# Nanobody variants against the phosphocarrier protein HPr

The target was HPr from Gammaproteobacteria, a small protein that relays phosphoryl groups in bacterial phosphotransferase systems. The site comprised two helical stretches and their neighbouring loops.

Target sequence: MIQRAVTISAPHGLHTRPAALLVKAAQDFPCTITVLSQGRQASAKSLFRLQTLDLRYGTEITLQAEGEQAEQAIDRLSDMLSDLK

Starting nanobody (VHH) sequence: EVQLVESGGGVVQPGGSLRLSCAASGFSFSDSEMYWYRQAAGIERELIAAIVSDGLPFYVDSVKGRFTISRDNSENTMYLQMNSLRAEDTGLYYCAREPEDPYNILNLDGWIWGQGTLVTVSS

Folding the sequences together gives this model.
Amino acid sequence: MIQRAVTISAPHGLHTRPAALLVKAAQDFPCTITVLSQGRQASAKSLFRLQTLDLRYGTEITLQAEGEQAEQAIDRLSDMLSDLK
Amino acid sequence: EVQLVESGGGVVQPGGSLRLSCAASGFSFSDSEMYWYRQAAGIERELIAAIVSDGLPFYVDSVKGRFTISRDNSENTMYLQMNSLRAEDTGLYYCAREPEDPYNILNLDGWIWGQGTLVTVSS
């Protein structure tokens, strides 16, 4: 299992469009990917469950991945989170 | 003035199809993330599908494979093609735009809603 902390740098948080882009990217990987925020968690592959988390600007979240290509998934999603607006 | 107007509802038999439309005005439709919700009698509005400004669609499990959401940005219109309709699909169908303040996305009272179009699937 690979974990990485990421701070939400998008000025308006990870609202619907940037969240949808993250979900589509996560769906390209075979591994299980989970987002943790403020003691709650959701699959990175489910847009609507992901939207139940605190994803405001400045929030620190944790990405977890387990399975095939887990490190590649974490690298890809971390890079996306740093670039999403 | 922001407006959403649904149309295309009606009465159909189980297994039938309907196509719903949502005409939008008063905002930048092509930049907006749009949603379909439905409400059965005595139940909270439930999410059906969403389509982001890029055209990427998302569905809840109960409608996946039966419903298709789409948009035509040149006509400021969103669609919901509903196939293989079931009795449990009966309800008032709303199109919606997410709120101006993204921190209010979980507070549906802050969203922009149409008046709804009624779909009845007779069993």

All structures and binding outcomes were computed, and none was tested experimentally. Residues are numbered sequentially along each chain, without an antibody numbering scheme.

In the starting model, the binder's CDR1 and CDR2 loops faced the target helix running from Thr16 to Lys24. CDR2 and the binder's framework residues Leu47 and Val60 covered target Phe48 on the other helix, while CDR3 reached both helices and the adjoining loops. Each variant was made from, and compared with, the best design at that point, called the parent sequence.

## Y35H

The Y35H variant was predicted to bind far worse than the parent sequence. Tyr35 in CDR1 had formed a hydrogen bond with target Thr16, whereas the histidine variant could not be placed reliably on the target. Histidine can also form hydrogen bonds, but it probably lacked the reach or bulk of tyrosine.

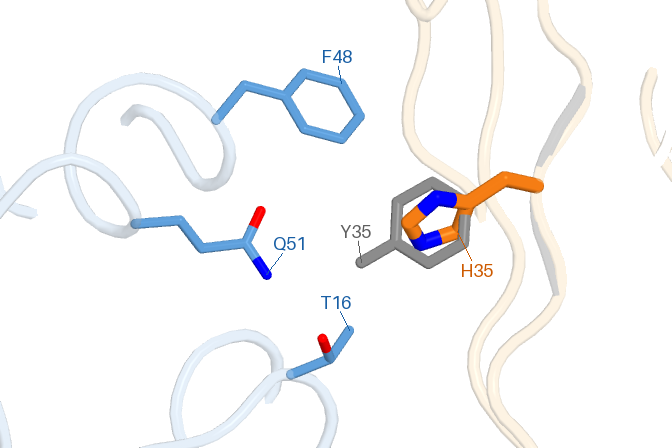
Y35H is laid onto the parent pose near target Thr16, Phe48 and Gln51, with the old side chain gray, the new one orange and target residues blue. In every panel, a dashed line is a polar contact in that particular model; the discussion ignores those that don't recur across predictions.

## E98K

Modelling placed E98K far below the parent sequence. Glu98 in CDR3 had been hydrogen-bonded to target Thr16, and no dependable complex emerged with lysine. The mutation reversed the charge and removed a hydrogen-bond acceptor, either of which could have disrupted the pairing.

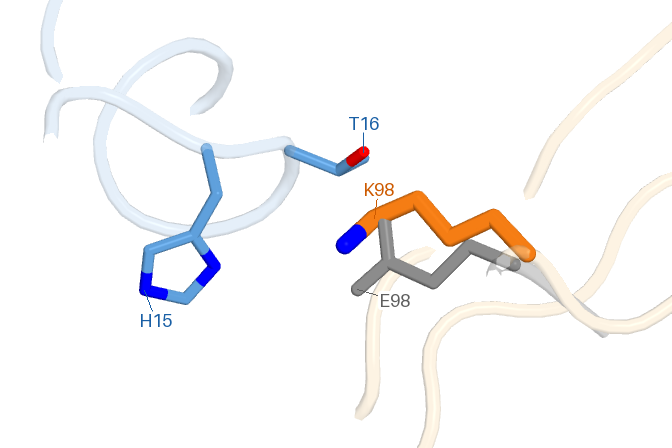
E98K is laid onto the parent pose beside target His15 and Thr16.

## P102L

Variant P102L behaved in the prediction as a severely compromised binder. Pro102 in CDR3 had rested against target His15, but with leucine the binding arrangement became uncertain. The larger, branched side chain may have been too bulky for a point where the loop ran close to the target.

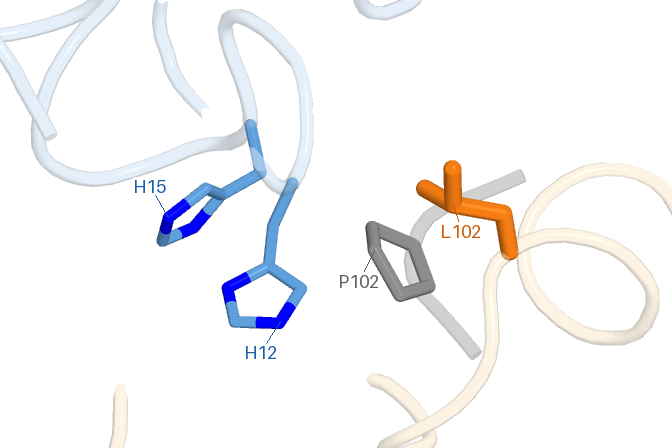
P102L is superimposed on the parent pose with target His12 and His15.

## A50G

For A50G, the prediction was much weaker binding. Ala50 in CDR2 had contacted target Phe48, and the glycine variant had no well-defined position on the target. Removing the methyl group probably left a gap in the nonpolar surface around that ring, and glycine may also have loosened the binder's backbone.

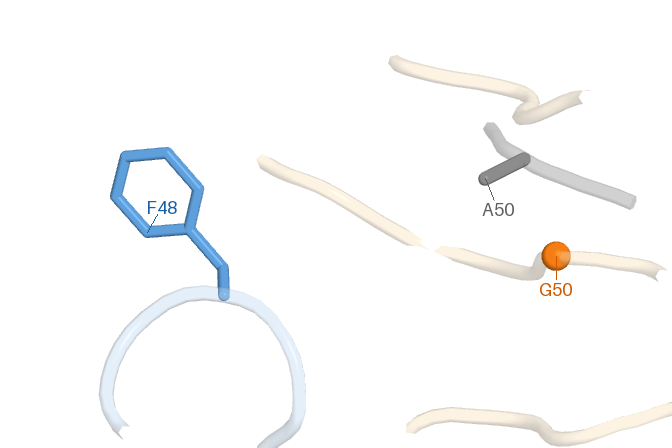
A50G is shown next to target Phe48.

## E33Q

The computed ranking put E33Q far beneath the parent sequence. Glu33 in CDR1 had lain against target Thr16 and Arg17, while no trustworthy contacts could be assigned to glutamine. The two side chains are nearly the same size, which suggested that negative charge near the arginine mattered.

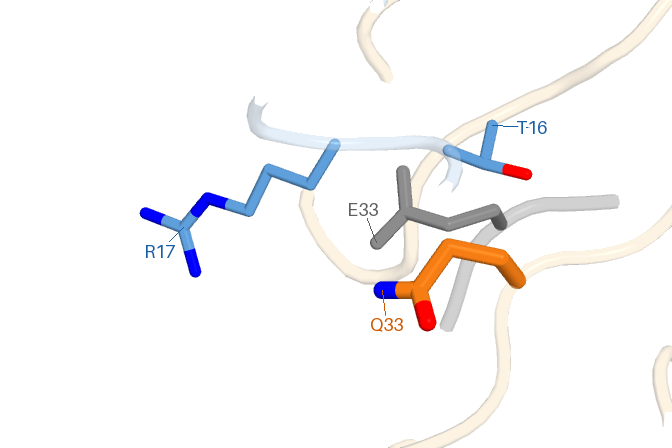
E33Q is shown with target Thr16 and Arg17.

## E33D

Variant E33D was modelled as a much poorer binder. The contacts of binder Glu33 with target Thr16 and Arg17 gave way to an unresolved binding mode. Aspartate keeps the charge but is one methylene group shorter. Taken with E33Q, this implied that the position needed both the charge and the length of glutamate.

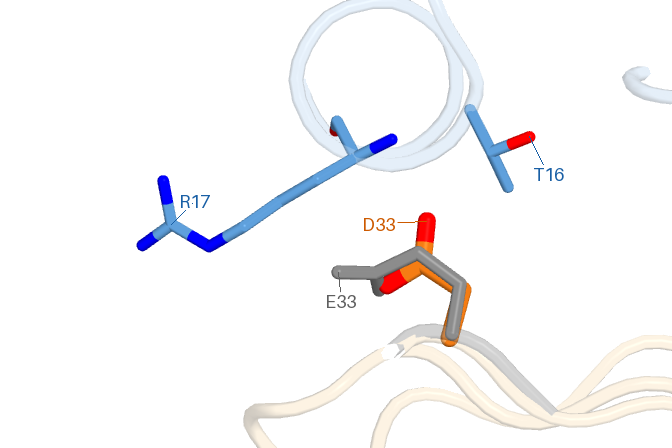
E33D is laid onto the parent pose near target Thr16 and Arg17.

## F58G

With F58G, predicted binding fell sharply. Phe58 in CDR2 had bridged both target helices, touching Ala20, Val23 and Lys24 on one and Leu47 and Phe48 on the other. The glycine variant gave no reliable complex, plausibly because no side chain remained to cover this largely hydrophobic patch.

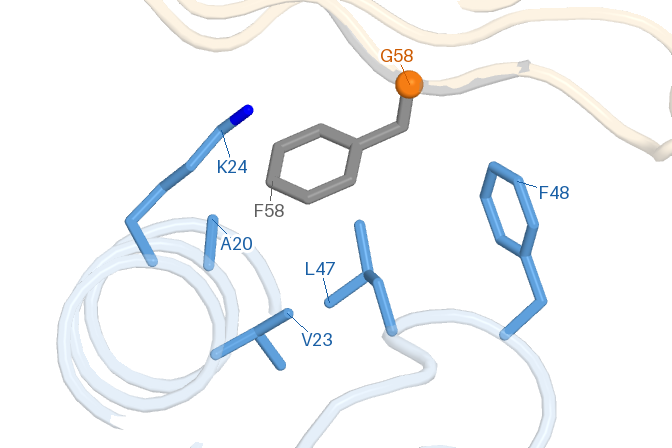
F58G is overlaid on the parent pose with target Ala20, Val23, Lys24, Leu47 and Phe48.

## D101Y

Modelling placed D101Y above the parent sequence. Asp101 in CDR3 had made no consistent target contact, whereas tyrosine lay against target His12 and His15. An aromatic ring offers a broad surface to histidine rings, which may explain the gain.

Nearby, binder Glu98 gained close contact with target Thr16, binder Pro102 formed a main-chain hydrogen bond with the backbone of that threonine, and binder Tyr103 formed a hydrogen bond with target Arg56. D101Y was carried forward in the parent sequence.

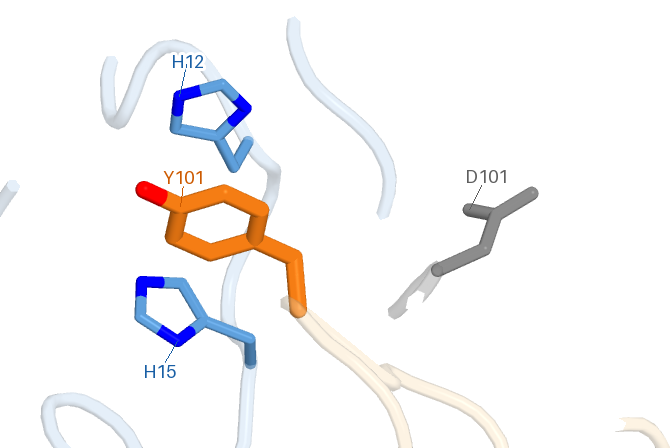
D101Y is shown beside target His12 and His15, with the previous binder laid onto the new pose.

## S28T

Variant S28T behaved in the prediction as roughly equivalent to the parent sequence. Neither serine nor threonine at this CDR1 position made lasting contact with the target, so the added methyl group presumably had little to act on. Ser28 was retained.

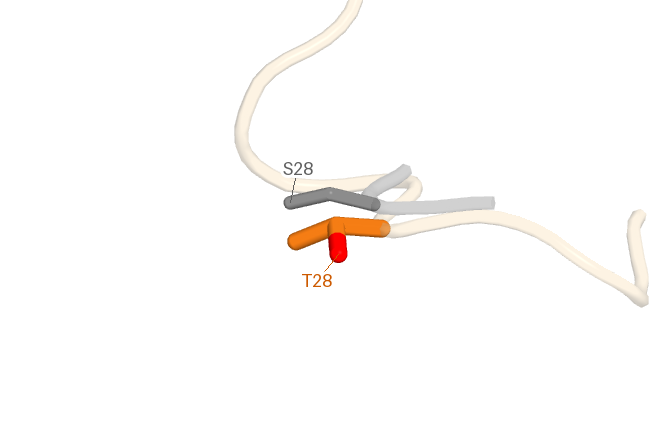
S28T is shown with no target residue close enough to be drawn.

## V52F

The V52F variant was expected to bind far more weakly. Val52 in CDR2 had only grazed target Arg17 and Ala20, and phenylalanine left the binder's placement in doubt. Light contact need not mean spare room, and the large ring probably crowded the target helix or neighbouring binder residues.

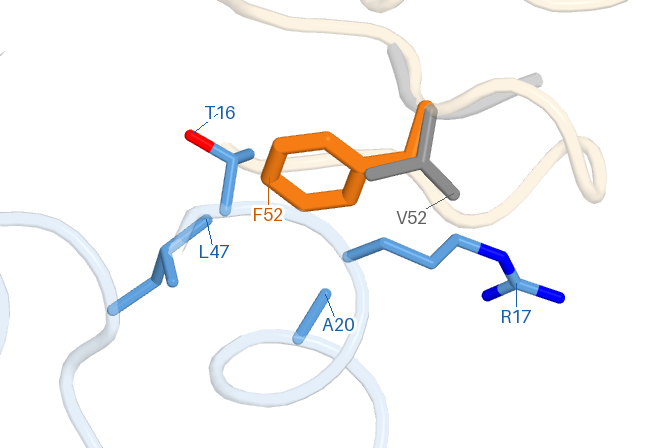
V52F is laid onto the parent pose among target Thr16, Arg17, Ala20 and Leu47.

## Y103H

The computed ranking put Y103H below the parent sequence. Tyr103 in CDR3 had contacted target Asp54 and Arg56 and formed a hydrogen bond with the latter, while histidine held no persistent contact.

Binder Glu98 also lost its packing against target Thr16, binder Pro102 its backbone hydrogen bond to that residue, and binder Tyr101 its contact with target His15. The longer tyrosine therefore appeared to help seat the surrounding loop.

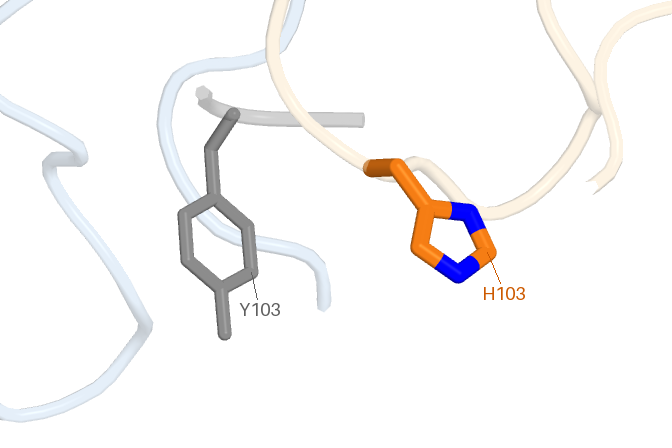
Y103H is shown with the previous binder laid onto the new pose and no target residue near enough to be drawn.

## F58V

Variant F58V was modelled as a greatly weakened binder. In the parent sequence, Phe58 of CDR2 had contacted target Ala20, Val23, Leu47 and Phe48, but valine produced no convincing bound arrangement. Hydrophobicity alone seemed insufficient, as a short, branched side chain is unlikely to span both helices.

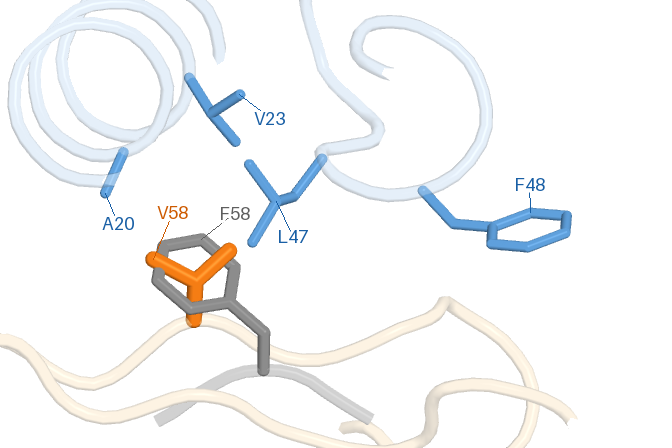
F58V is shown with target Ala20, Val23, Leu47 and Phe48.

## E98A

For E98A, predicted binding was far worse. Glu98 in CDR3 had both leaned on target Thr16 and formed a hydrogen bond with it, and the alanine variant could not be positioned with confidence. Since a small neutral residue failed as lysine had, loss of the glutamate interaction was the simplest explanation for both results.

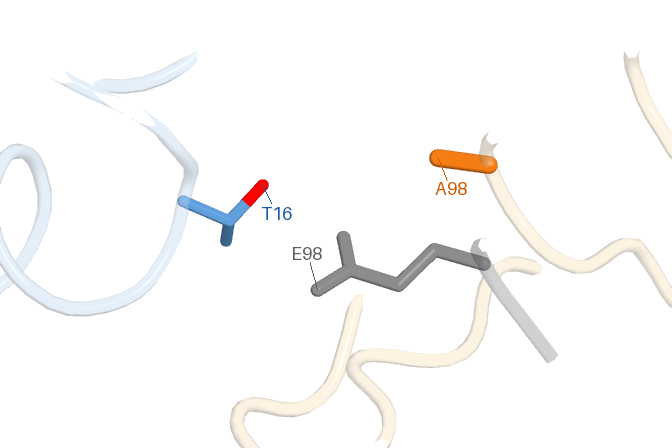
E98A is shown beside target Thr16.

## Y35Q

Modelling ranked Y35Q far below the parent sequence. Tyr35 in CDR1 had still been hydrogen-bonded to target Thr16, and the complex became uncertain with glutamine. Two polar replacements had now failed, suggesting that the size and shape of the tyrosine ring mattered beyond its ability to form a hydrogen bond.

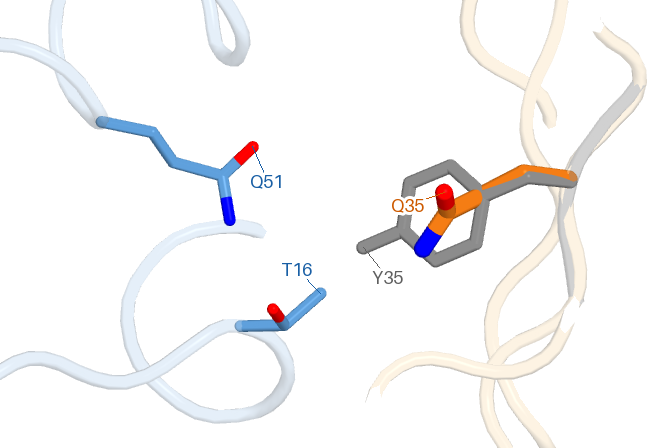
Y35Q is superimposed on the parent pose near target Thr16 and Gln51.

## P57T

Variant P57T behaved in the prediction as an improved binder. Pro57 in CDR2 had no stable target contact, whereas Thr57 formed a hydrogen bond to target Lys24 through its backbone. Binder Val52 also settled against target Arg17.

Because the new bond involved the main chain, the benefit may have come more from releasing proline's constraint than from the threonine side chain. P57T joined D101Y in the parent sequence.

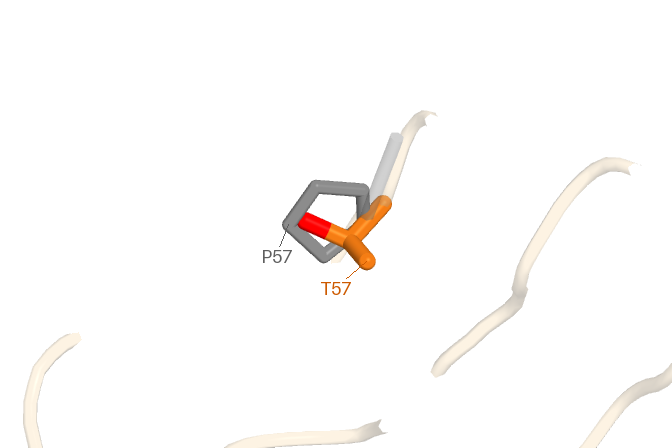
P57T is shown in close-up without any target residue drawn.

## F58M

The F58M variant was predicted to bind much less well. Phe58 in CDR2 had covered target Ala20, Val23, Lys24, Leu47 and Phe48, and methionine yielded no dependable placement. Methionine is long and nonpolar but flexible. Together with the glycine and valine results, this pointed to a need for a broad, rigid aromatic ring.

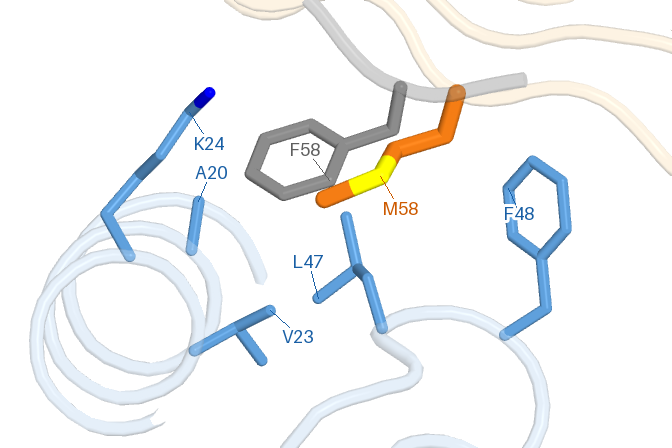
F58M is shown among target Ala20, Val23, Lys24, Leu47 and Phe48.

## D54S

The computed ranking placed D54S far beneath the parent sequence. Binder Asp54 in CDR2 had formed a salt bridge with target Arg17, while serine made no sustained contact. The arginine instead formed a hydrogen bond with the backbone of binder Asp31 and gained packing and a salt bridge with binder Glu33.

Meanwhile, binder Thr57 lost its bond to target Lys24, and binder Tyr101 lost contact with target His15. The arginine's new partners apparently did not make up for these losses.

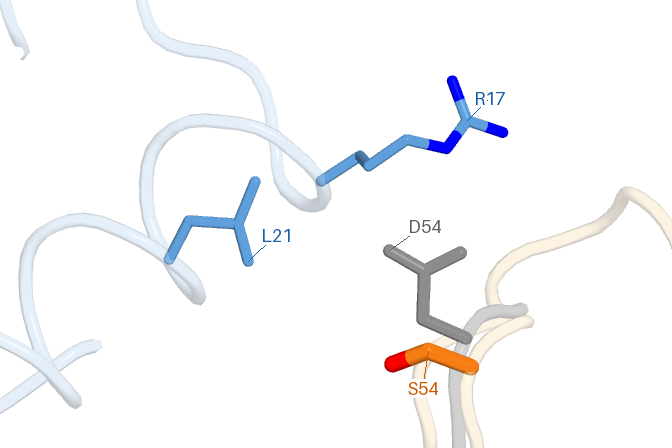
D54S is shown with target Arg17 and Leu21.

## N104Y

Variant N104Y was modelled as a severely impaired binder. Asn104 in CDR3 had touched target Thr52 and Asp54 and formed a hydrogen bond with the aspartate. Tyrosine kept both contacts but lost the bond.

Binder Ile105 also lost its backbone pairing with target Gln51, and binder Tyr101 its contact with target His15, although binder Tyr35 gained packing against target Thr16. The bulky ring probably displaced a loop that the compact amide had helped to align.

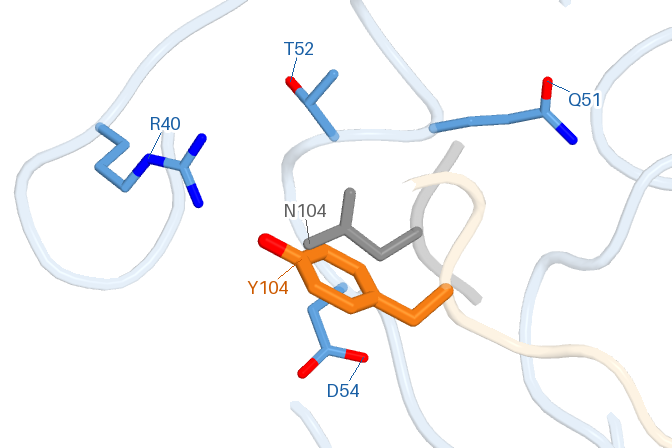
N104Y is shown near target Arg40, Gln51, Thr52 and Asp54.

## P102A

With P102A, predicted binding improved. In this parent sequence, Pro102 of CDR3 only brushed target His15 and Thr16. Alanine engaged target Thr16 through main-chain hydrogen bonding, including to the threonine's backbone. Binder Tyr103 gained contact with target His15, while binder Tyr35 lost its hydrogen bond to target Thr16.

Unlike proline, alanine has a backbone NH to donate. Leucine has one too but had fared far worse in an earlier parent sequence, so the gain probably required a small side chain as well. P102A was carried forward.

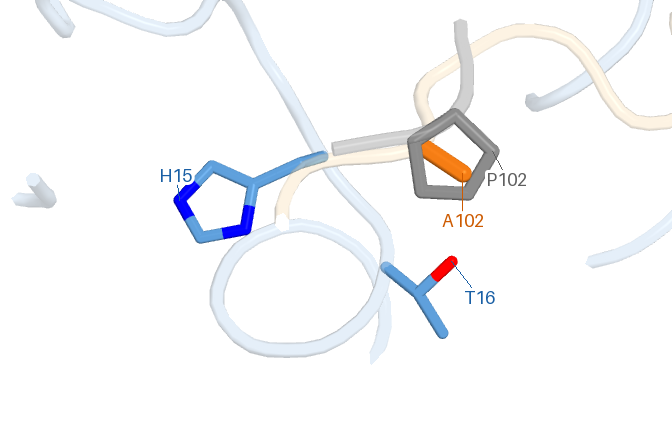
P102A is shown beside target His15 and Thr16.

## P57T+D101Y+P102A

The best design overall combined P57T+D101Y+P102A. It ranked far above the starting sequence in predicted binding, and its interface was modelled with confidence.

Final sequence: EVQLVESGGGVVQPGGSLRLSCAASGFSFSDSEMYWYRQAAGIERELIAAIVSDGLTFYVDSVKGRFTISRDNSENTMYLQMNSLRAEDTGLYYCAREPEYAYNILNLDGWIWGQGTLVTVSS

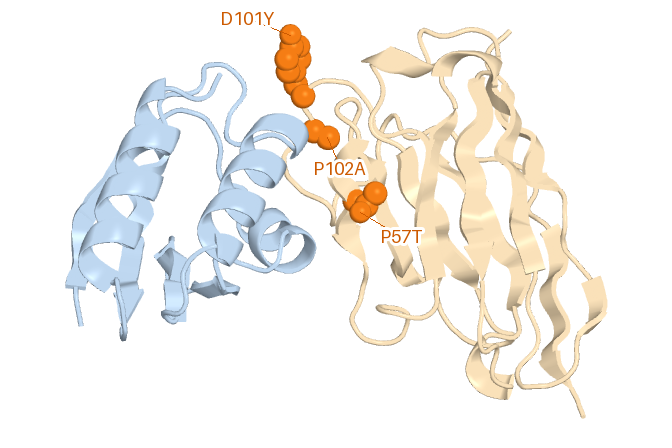
The whole P57T+D101Y+P102A complex is shown with the target pale blue, the binder pale orange and the mutated side chains as orange spheres.

## What the predictions favored against HPr

The predictions favored an aromatic ring across the hydrophobic patch between the target helices. Binder Phe58 filled this role, with binder Leu47, Ala50 and Val60 helping to enclose target Phe48. Around target Thr16 and Arg17, they favored the binder's acidic residues Glu33, Asp54 and Glu98. Binder Tyr35 was also preferred to smaller polar residues, although its hydrogen bond was absent from the final model.

At the target loops, the models favored binder Tyr101 against target His12 and His15, binder Tyr103 against target His15, Asp54 and Arg56, and the compact binder Asn104 as a hydrogen-bond partner for target Asp54. They also favored backbone hydrogen bonding from small residues in place of proline, with binder Thr57 engaging target Lys24 and binder Ala102 engaging target Thr16.

The binder changes to avoid, according to these predictions, were added bulk at positions 52, 102 and 104, smaller side chains at 35, 50, 58 and 103, loss of the acids at 33, 54 and 98, and even shortening Glu33 to aspartate.